# Substitutions in a minibinder against a VOC family protein

The target is a VOC (vicinal oxygen chelate) family protein from an Acidimicrobiia bacterium. Its binding site combines β-strands with neighbouring loops, offering aromatic and aliphatic surfaces bordered by acidic side chains. The binder has 87 residues and three helices.

Target sequence: MPRPMHFEIPVDDANRAAAFYQQAFGWEIQQWEGAPYWLVTSGPDEEPGINGALGPRGENFMAPMFVIAVDDIEAAMKTAERAGAKIVVDKSPIPGVGWSAYFTDTEGNQMGLFQDDTSVTMD

Starting binder: QIIEKFRRIFEQFLENFDKSEFPSFFLFLFIKLMKKFERLIDKEDLSEEEREKLKNLMAEYREAMRERLRRKLRKSRRKRKKKRKKQ

Predicted starting complex, target first:
């Protein structure tokens, strides 16, 4: 059953945003090895919820988004299109990890799709 | 042989990252891939020389990813500054 598995929050000031989420909700937020990317643990694994990240705001990343885990990304893309979505990034390989795609829903929100597949290669 | 397999996967990953319009989730997946390879290095029956070479290879690609992320951020900042100056 397709479910959100990851969220991304765009930020203009990562320290300010991290302080907010830590203070407001107790999220654990850690910068990944000095890069402009912050890993978010929203709670313990045994509790309901999902984890995510904070990243720099950009032209294609202006609003929060979810990534929806699917078993068959091509089937999920077709189902989303029939329901009114517009594919903005077609099925793309992520070597060693899986497949990704991005769409805009009927409300104009961008969302991701991800199929886990550790056998993926470019060739 | 295992060193070349890791190298190929990392190179393919970085090529896709360079093309990506959504780098944040791609970076999250890179981190997952790095953790997977760290576990494989610990489990494989490798010589100490092979293990060190793989660890060095992973460090190389970690830095390459950091640099690519910095480049994307610099590019995004320049575009936003141009829009503000035109207003």

All structures and binding outcomes here are computed estimates, and none has been measured. Each round alters the best design so far and is compared with it.

## Round 1: E to M at position 21, F to Y at 26, L to F at 33

Predicted binding strength for this variant seems level with the starting design, which is kept. In the binder's first loop, M21 trades a hydrogen bond to target N60 for packing against N60, V88 and V89. In helix 2, Y26 only grazes target I94, and F33 keeps target V97 but loses G96. Gains and losses may cancel.

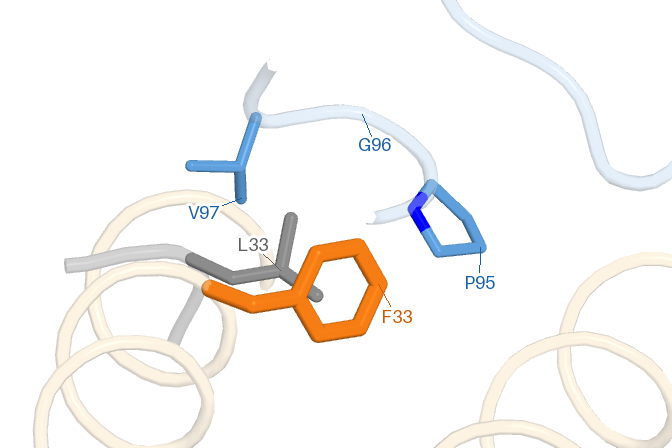
L to F at position 33 near target P95, G96 and V97, with the old side chain gray, the new orange and the target blue. Dashes in these pictures mark polar contacts in a single prediction; the text counts only contacts that most of the models share.

## Round 2: F to L at position 26

Predicted binding with leucine improves, and the substitution is carried forward. Like phenylalanine, L26 rests against target I94, while binder S24 gains a hydrogen bond to target E8 and stops packing against Y37. A smaller aliphatic side chain may let helix 2 settle more comfortably.

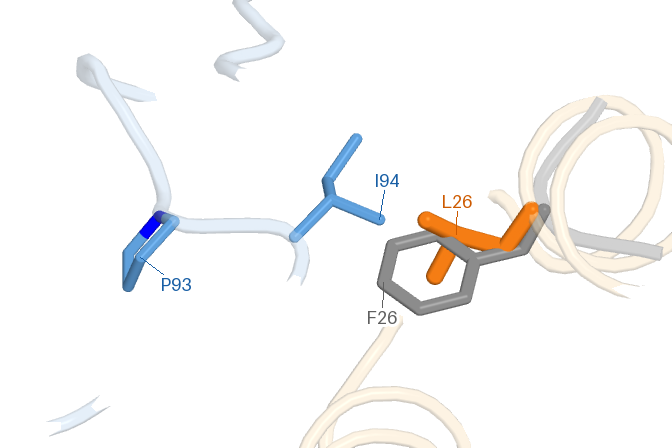
F to L at position 26 beside target P93 and I94.

## Round 3: F to M at position 30, L to F at 73

The computed effect is unfavorable for binding, so both are dropped. M30 in helix 2 loses phenylalanine's contact with target W32, while F73 in helix 3 meets the same target prolines as leucine, P36 and P56. The binder's S24 hydrogen bond to target E8 and K83 salt bridge to target E59 also disappear. Neither substitution can be singled out.

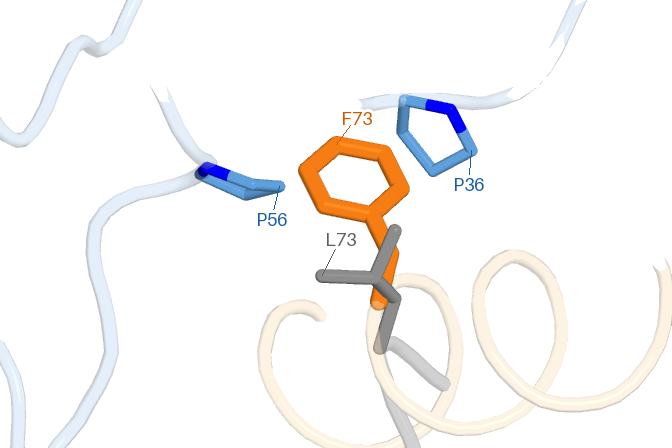
L to F at position 73 beside target P36 and P56.

## Round 4: L to Y at position 69

Tyrosine is predicted to leave the binder holding the target more tightly, and it is retained. Leucine at this helix 3 position touches only target P36. Y69 keeps that contact, reaches target Y37 and hydrogen-bonds to the P36 backbone. A ring tipped with a hydroxyl plausibly suits a loop offering both nonpolar surface and exposed backbone.

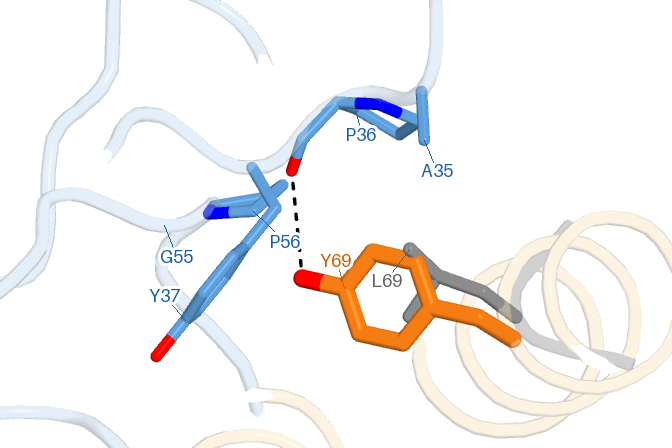
L to Y at position 69 near target P36, Y37 and P56.

## Round 5: S to V at position 24

Once valine is in the sequence, expected affinity is lower, so serine stays. Early in helix 2, V24 keeps the backbone hydrogen bond to target Y37 and adds packing against E8, Y37 and F61. However, binder F28 stops packing against target Y37 and L39, and binder E21 loses a backbone hydrogen bond to target N60. The branched side chain may displace its neighbours.

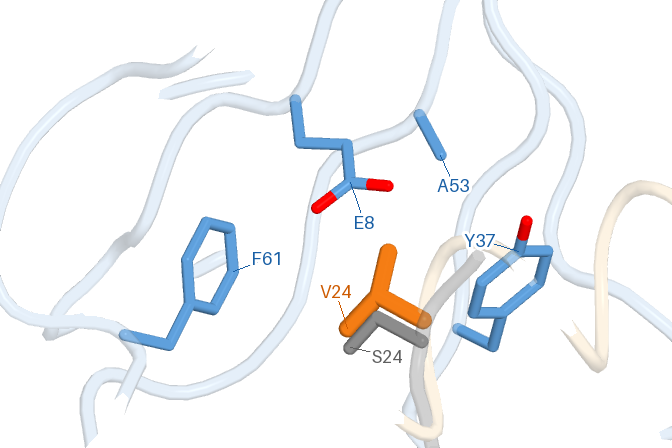
S to V at position 24 among target E8, Y37 and F61.

## Round 6: Q to R at position 12, F to P at 30

Modelled binding strength seems far lower than for the best design so far, and the pair is discarded. In helix 1, Q12 packs against target P95 and M122 and hydrogen-bonds to D123, whereas R12 merely brushes D123. P30 loses target W32. Proline lacks a backbone NH and may distort helix 2, although its effect is not isolated.

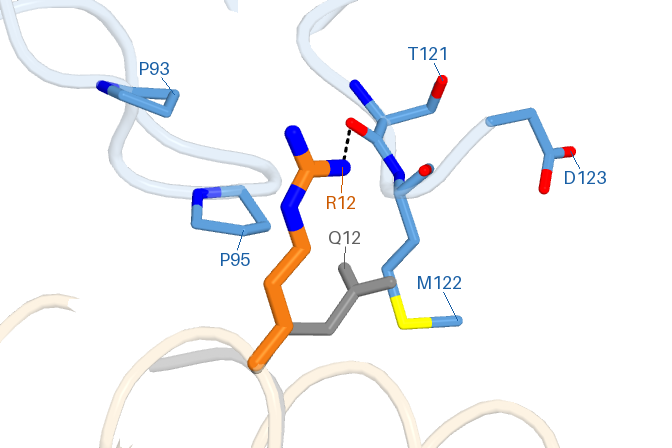
Q to R at position 12 near target P95, M122 and D123.

## Round 7: R to M at position 8, F to Y at 13, F to L at 25

Predicted binding worsens sharply, and none is kept. In helix 1, M8 forfeits the salt bridge to target D123, while Y13 still meets target I94. In helix 2, F25 spans target M5, H6, V67 and F114, but L25 reaches only V67 and Y102. Leucine may underfill this strand surface, though the lost charge pair could also matter.

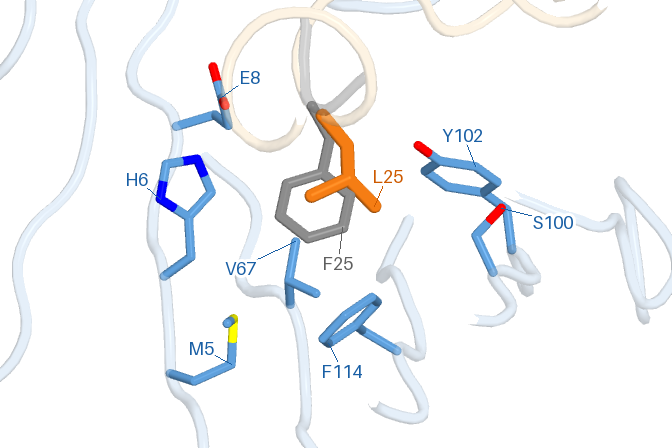
F to L at position 25 among target M5, H6, V67, Y102 and F114.

## Round 8: I to T at position 9

The computed effect is roughly neutral for binding, and isoleucine remains. I9 in helix 1 only skims target P95 and G96, while T9 packs against P95. This peripheral position appears to tolerate a smaller, more polar residue.

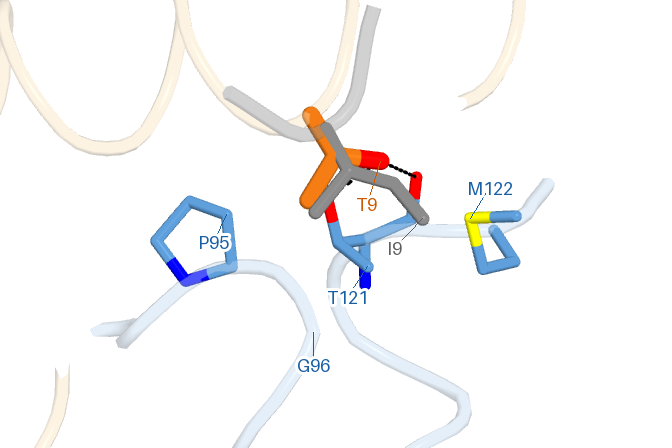
I to T at position 9 near target P95 and G96.

## Round 9: F to V at position 13, L to I at 29

The pair is predicted to leave the binder far more loosely bound, and is dropped. V13 touches target P95 instead of I94, while I29 in helix 2 keeps leucine's target partners, I94, V97 and F114. The contacts scarcely explain so large a loss. Both new residues are β-branched, which may strain the helices or their packing.

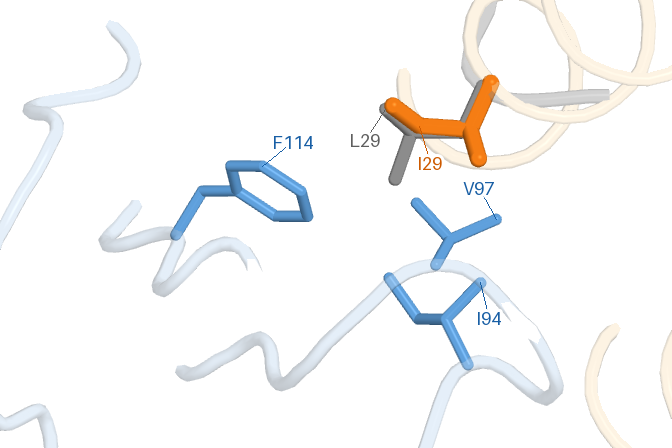
L to I at position 29 against target I94, V97 and F114.

## Round 10: Q to K at position 12

With lysine in place, expected affinity is essentially unchanged, and glutamine stays. K12 preserves packing against target P95 and M122 but loses the hydrogen bond to D123, suggesting that this bond is dispensable.

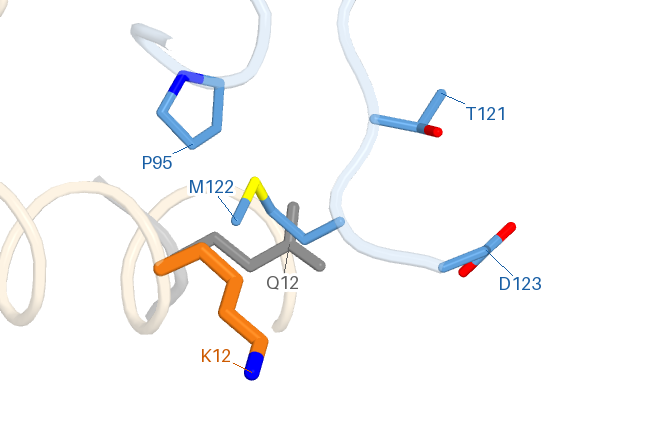
Q to K at position 12 near target P95, M122 and D123.

## Round 11: K to R at positions 36 and 79

Predicted binding strength seems higher than for the best design so far, and both arginines are carried forward. In helix 2, K36 hardly reaches target T118. R36 packs against it, forms a salt bridge with D116 and hydrogen-bonds to the G96 backbone. In helix 3, R79 turns a glancing contact with target E59 into packing. Arginine's reach and broad guanidinium group probably suit these acidic edges, though the two contributions cannot be separated.

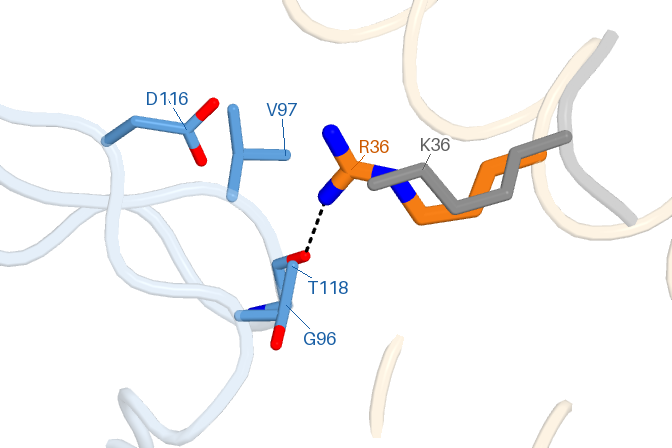
K to R at position 36 near target G96, D116 and T118.

## Round 12: F to Y at position 22, R to E at 77

Modelled binding holds about steady, and neither is adopted. In the binder's loop, Y22 keeps target N60, Y102 and Q110 but loses V88 and V89. Position 77 in helix 3 makes no lasting target contact with either charge, which may explain why the reversal is tolerated.

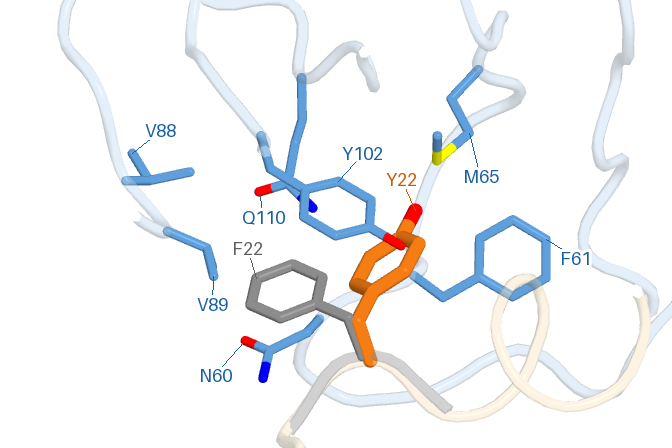
F to Y at position 22 among target N60, V88, V89, Y102 and Q110.

## Round 13: S to V at position 24, R to M at 80

The computed effect is unfavorable for binding, and the pair is set aside. V24 gives up serine's hydrogen bond to target E8, and again binder E21 and F28 lose contacts with target N60 and Y37, respectively. In helix 3, R80 lies against target M62 and the like-charged R57, whereas M80 packs against G58, E59 and M62. Given round 5, valine is the likelier cause.

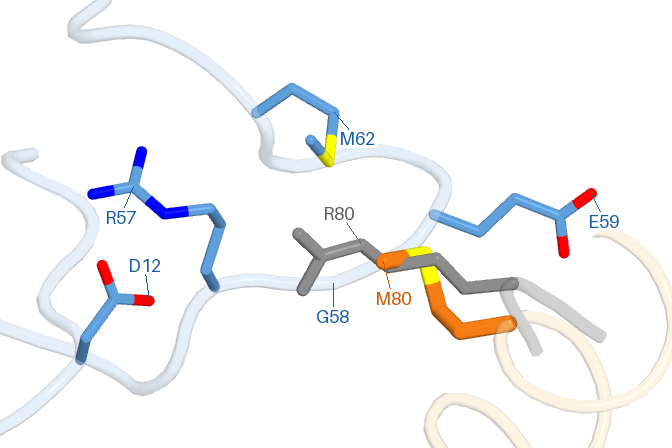
R to M at position 80 near target R57, G58, E59 and M62.

## Round 14: N to V at position 16, F to Y at 28, R to M at 80

These substitutions are predicted to leave the binder more tightly bound, and all are retained. In helix 1, V16 exchanges a hydrogen bond to the target P93 backbone for packing against P95, while keeping M122. In helix 2, Y28 keeps target H6 and Y37 but loses L39. M80 again lies along target G58, E59 and M62. Relief of repulsion from target R57 may help, but no substitution is tested alone.

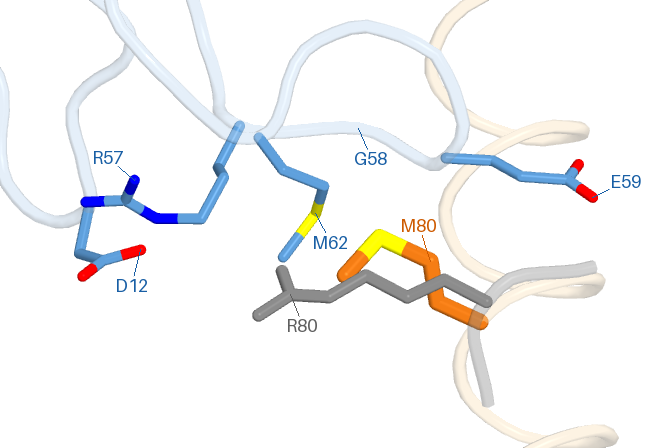
R to M at position 80 beside target R57, G58, E59 and M62.

## Round 15: R to L at position 62

Once leucine is in the sequence, expected affinity is about the same, so arginine remains. L62 in helix 3 preserves packing against target W32 and E33 without the salt bridge to E33, which therefore seems to add little.

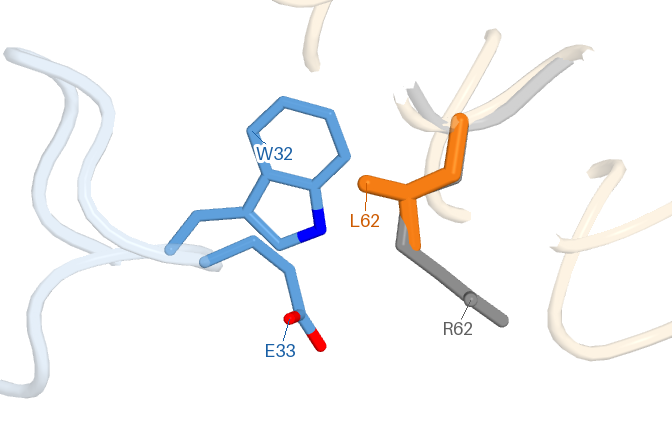
R to L at position 62 beside target W32 and E33.

## Round 16: L to P at position 33, R to N at 62, L to F at 73

Predicted binding strength seems far below that of the best design so far, and all are discarded. P33 loses target G96 and barely reaches V97, while nearby binder R36 loses target G96 and T118. N62 replaces its packing and salt bridge with a hydrogen bond to target E33, and F73 keeps target P36 and P56. Proline disrupting helix 2 is a plausible but unisolated cause.

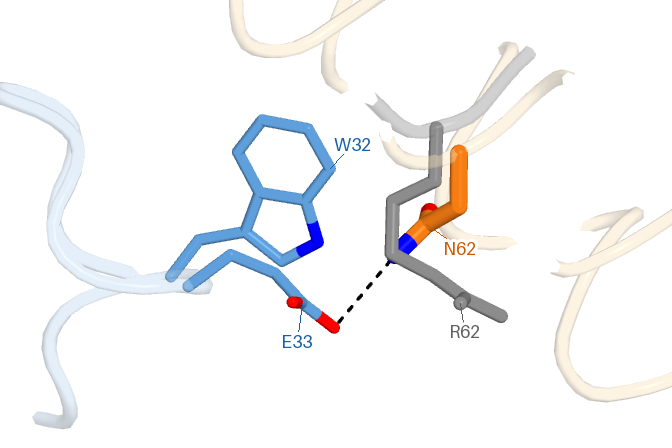
R to N at position 62 beside target W32 and E33.

## Round 17: R to L at position 70

Modelled binding with leucine holds roughly level, and arginine is kept. In helix 3, L70 exchanges a hydrogen bond to the target G34 backbone for packing against P36, apparently an even trade.

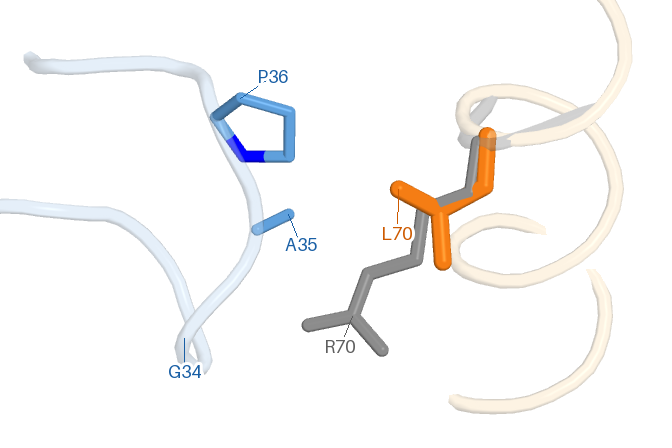
R to L at position 70 near target G34, A35 and P36.

## The resulting design

The best design overall comes from round 14 and carries V16, L26, Y28, R36, Y69, R79 and M80. It is predicted to bind far better than the starting design, and its interface is modelled with confidence.

Final binder: QIIEKFRRIFEQFLEVFDKSEFPSFLLYLFIKLMKRFERLIDKEDLSEEEREKLKNLMAEYREAMRERYRRKLRKSRRRMKKKRKKQ

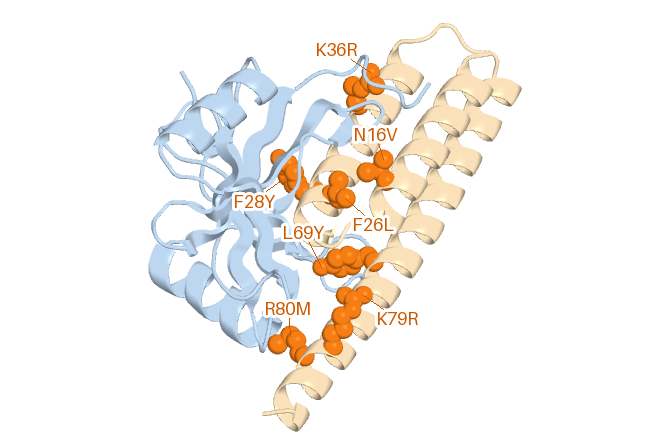
The final complex, with the target pale blue, the binder pale orange and side chains that differ from the start as orange spheres.

## What the predictions favor

The predictions favor a largely hydrophobic helix 2 at the centre of the interface. Binder F25 covers target M5, H6, V67 and F114, while L26, L29 and L33, together with F13 from helix 1, line the target stretch from I94 to V97. Binder L27 and I31 meet target W32 and Y37, and aromatic residues at binder positions 22 and 28 extend the packing. The clearest individual preferences are leucine at 26, serine over valine at 24, and tyrosine at 69, where it both packs and hydrogen-bonds.

At the edges, the favored combinations put arginine at binder positions 36 and 79, near target D116 and E59, and nonpolar residues at 16 and 80, the latter beside target R57. Binder positions 9, 12, 62 and 70 each tolerate an alternative.

The predictions argue against proline in helix 2, smaller residues at binder positions 13 and 25, isoleucine at 29 and phenylalanine at 73, although each is tested only alongside other substitutions.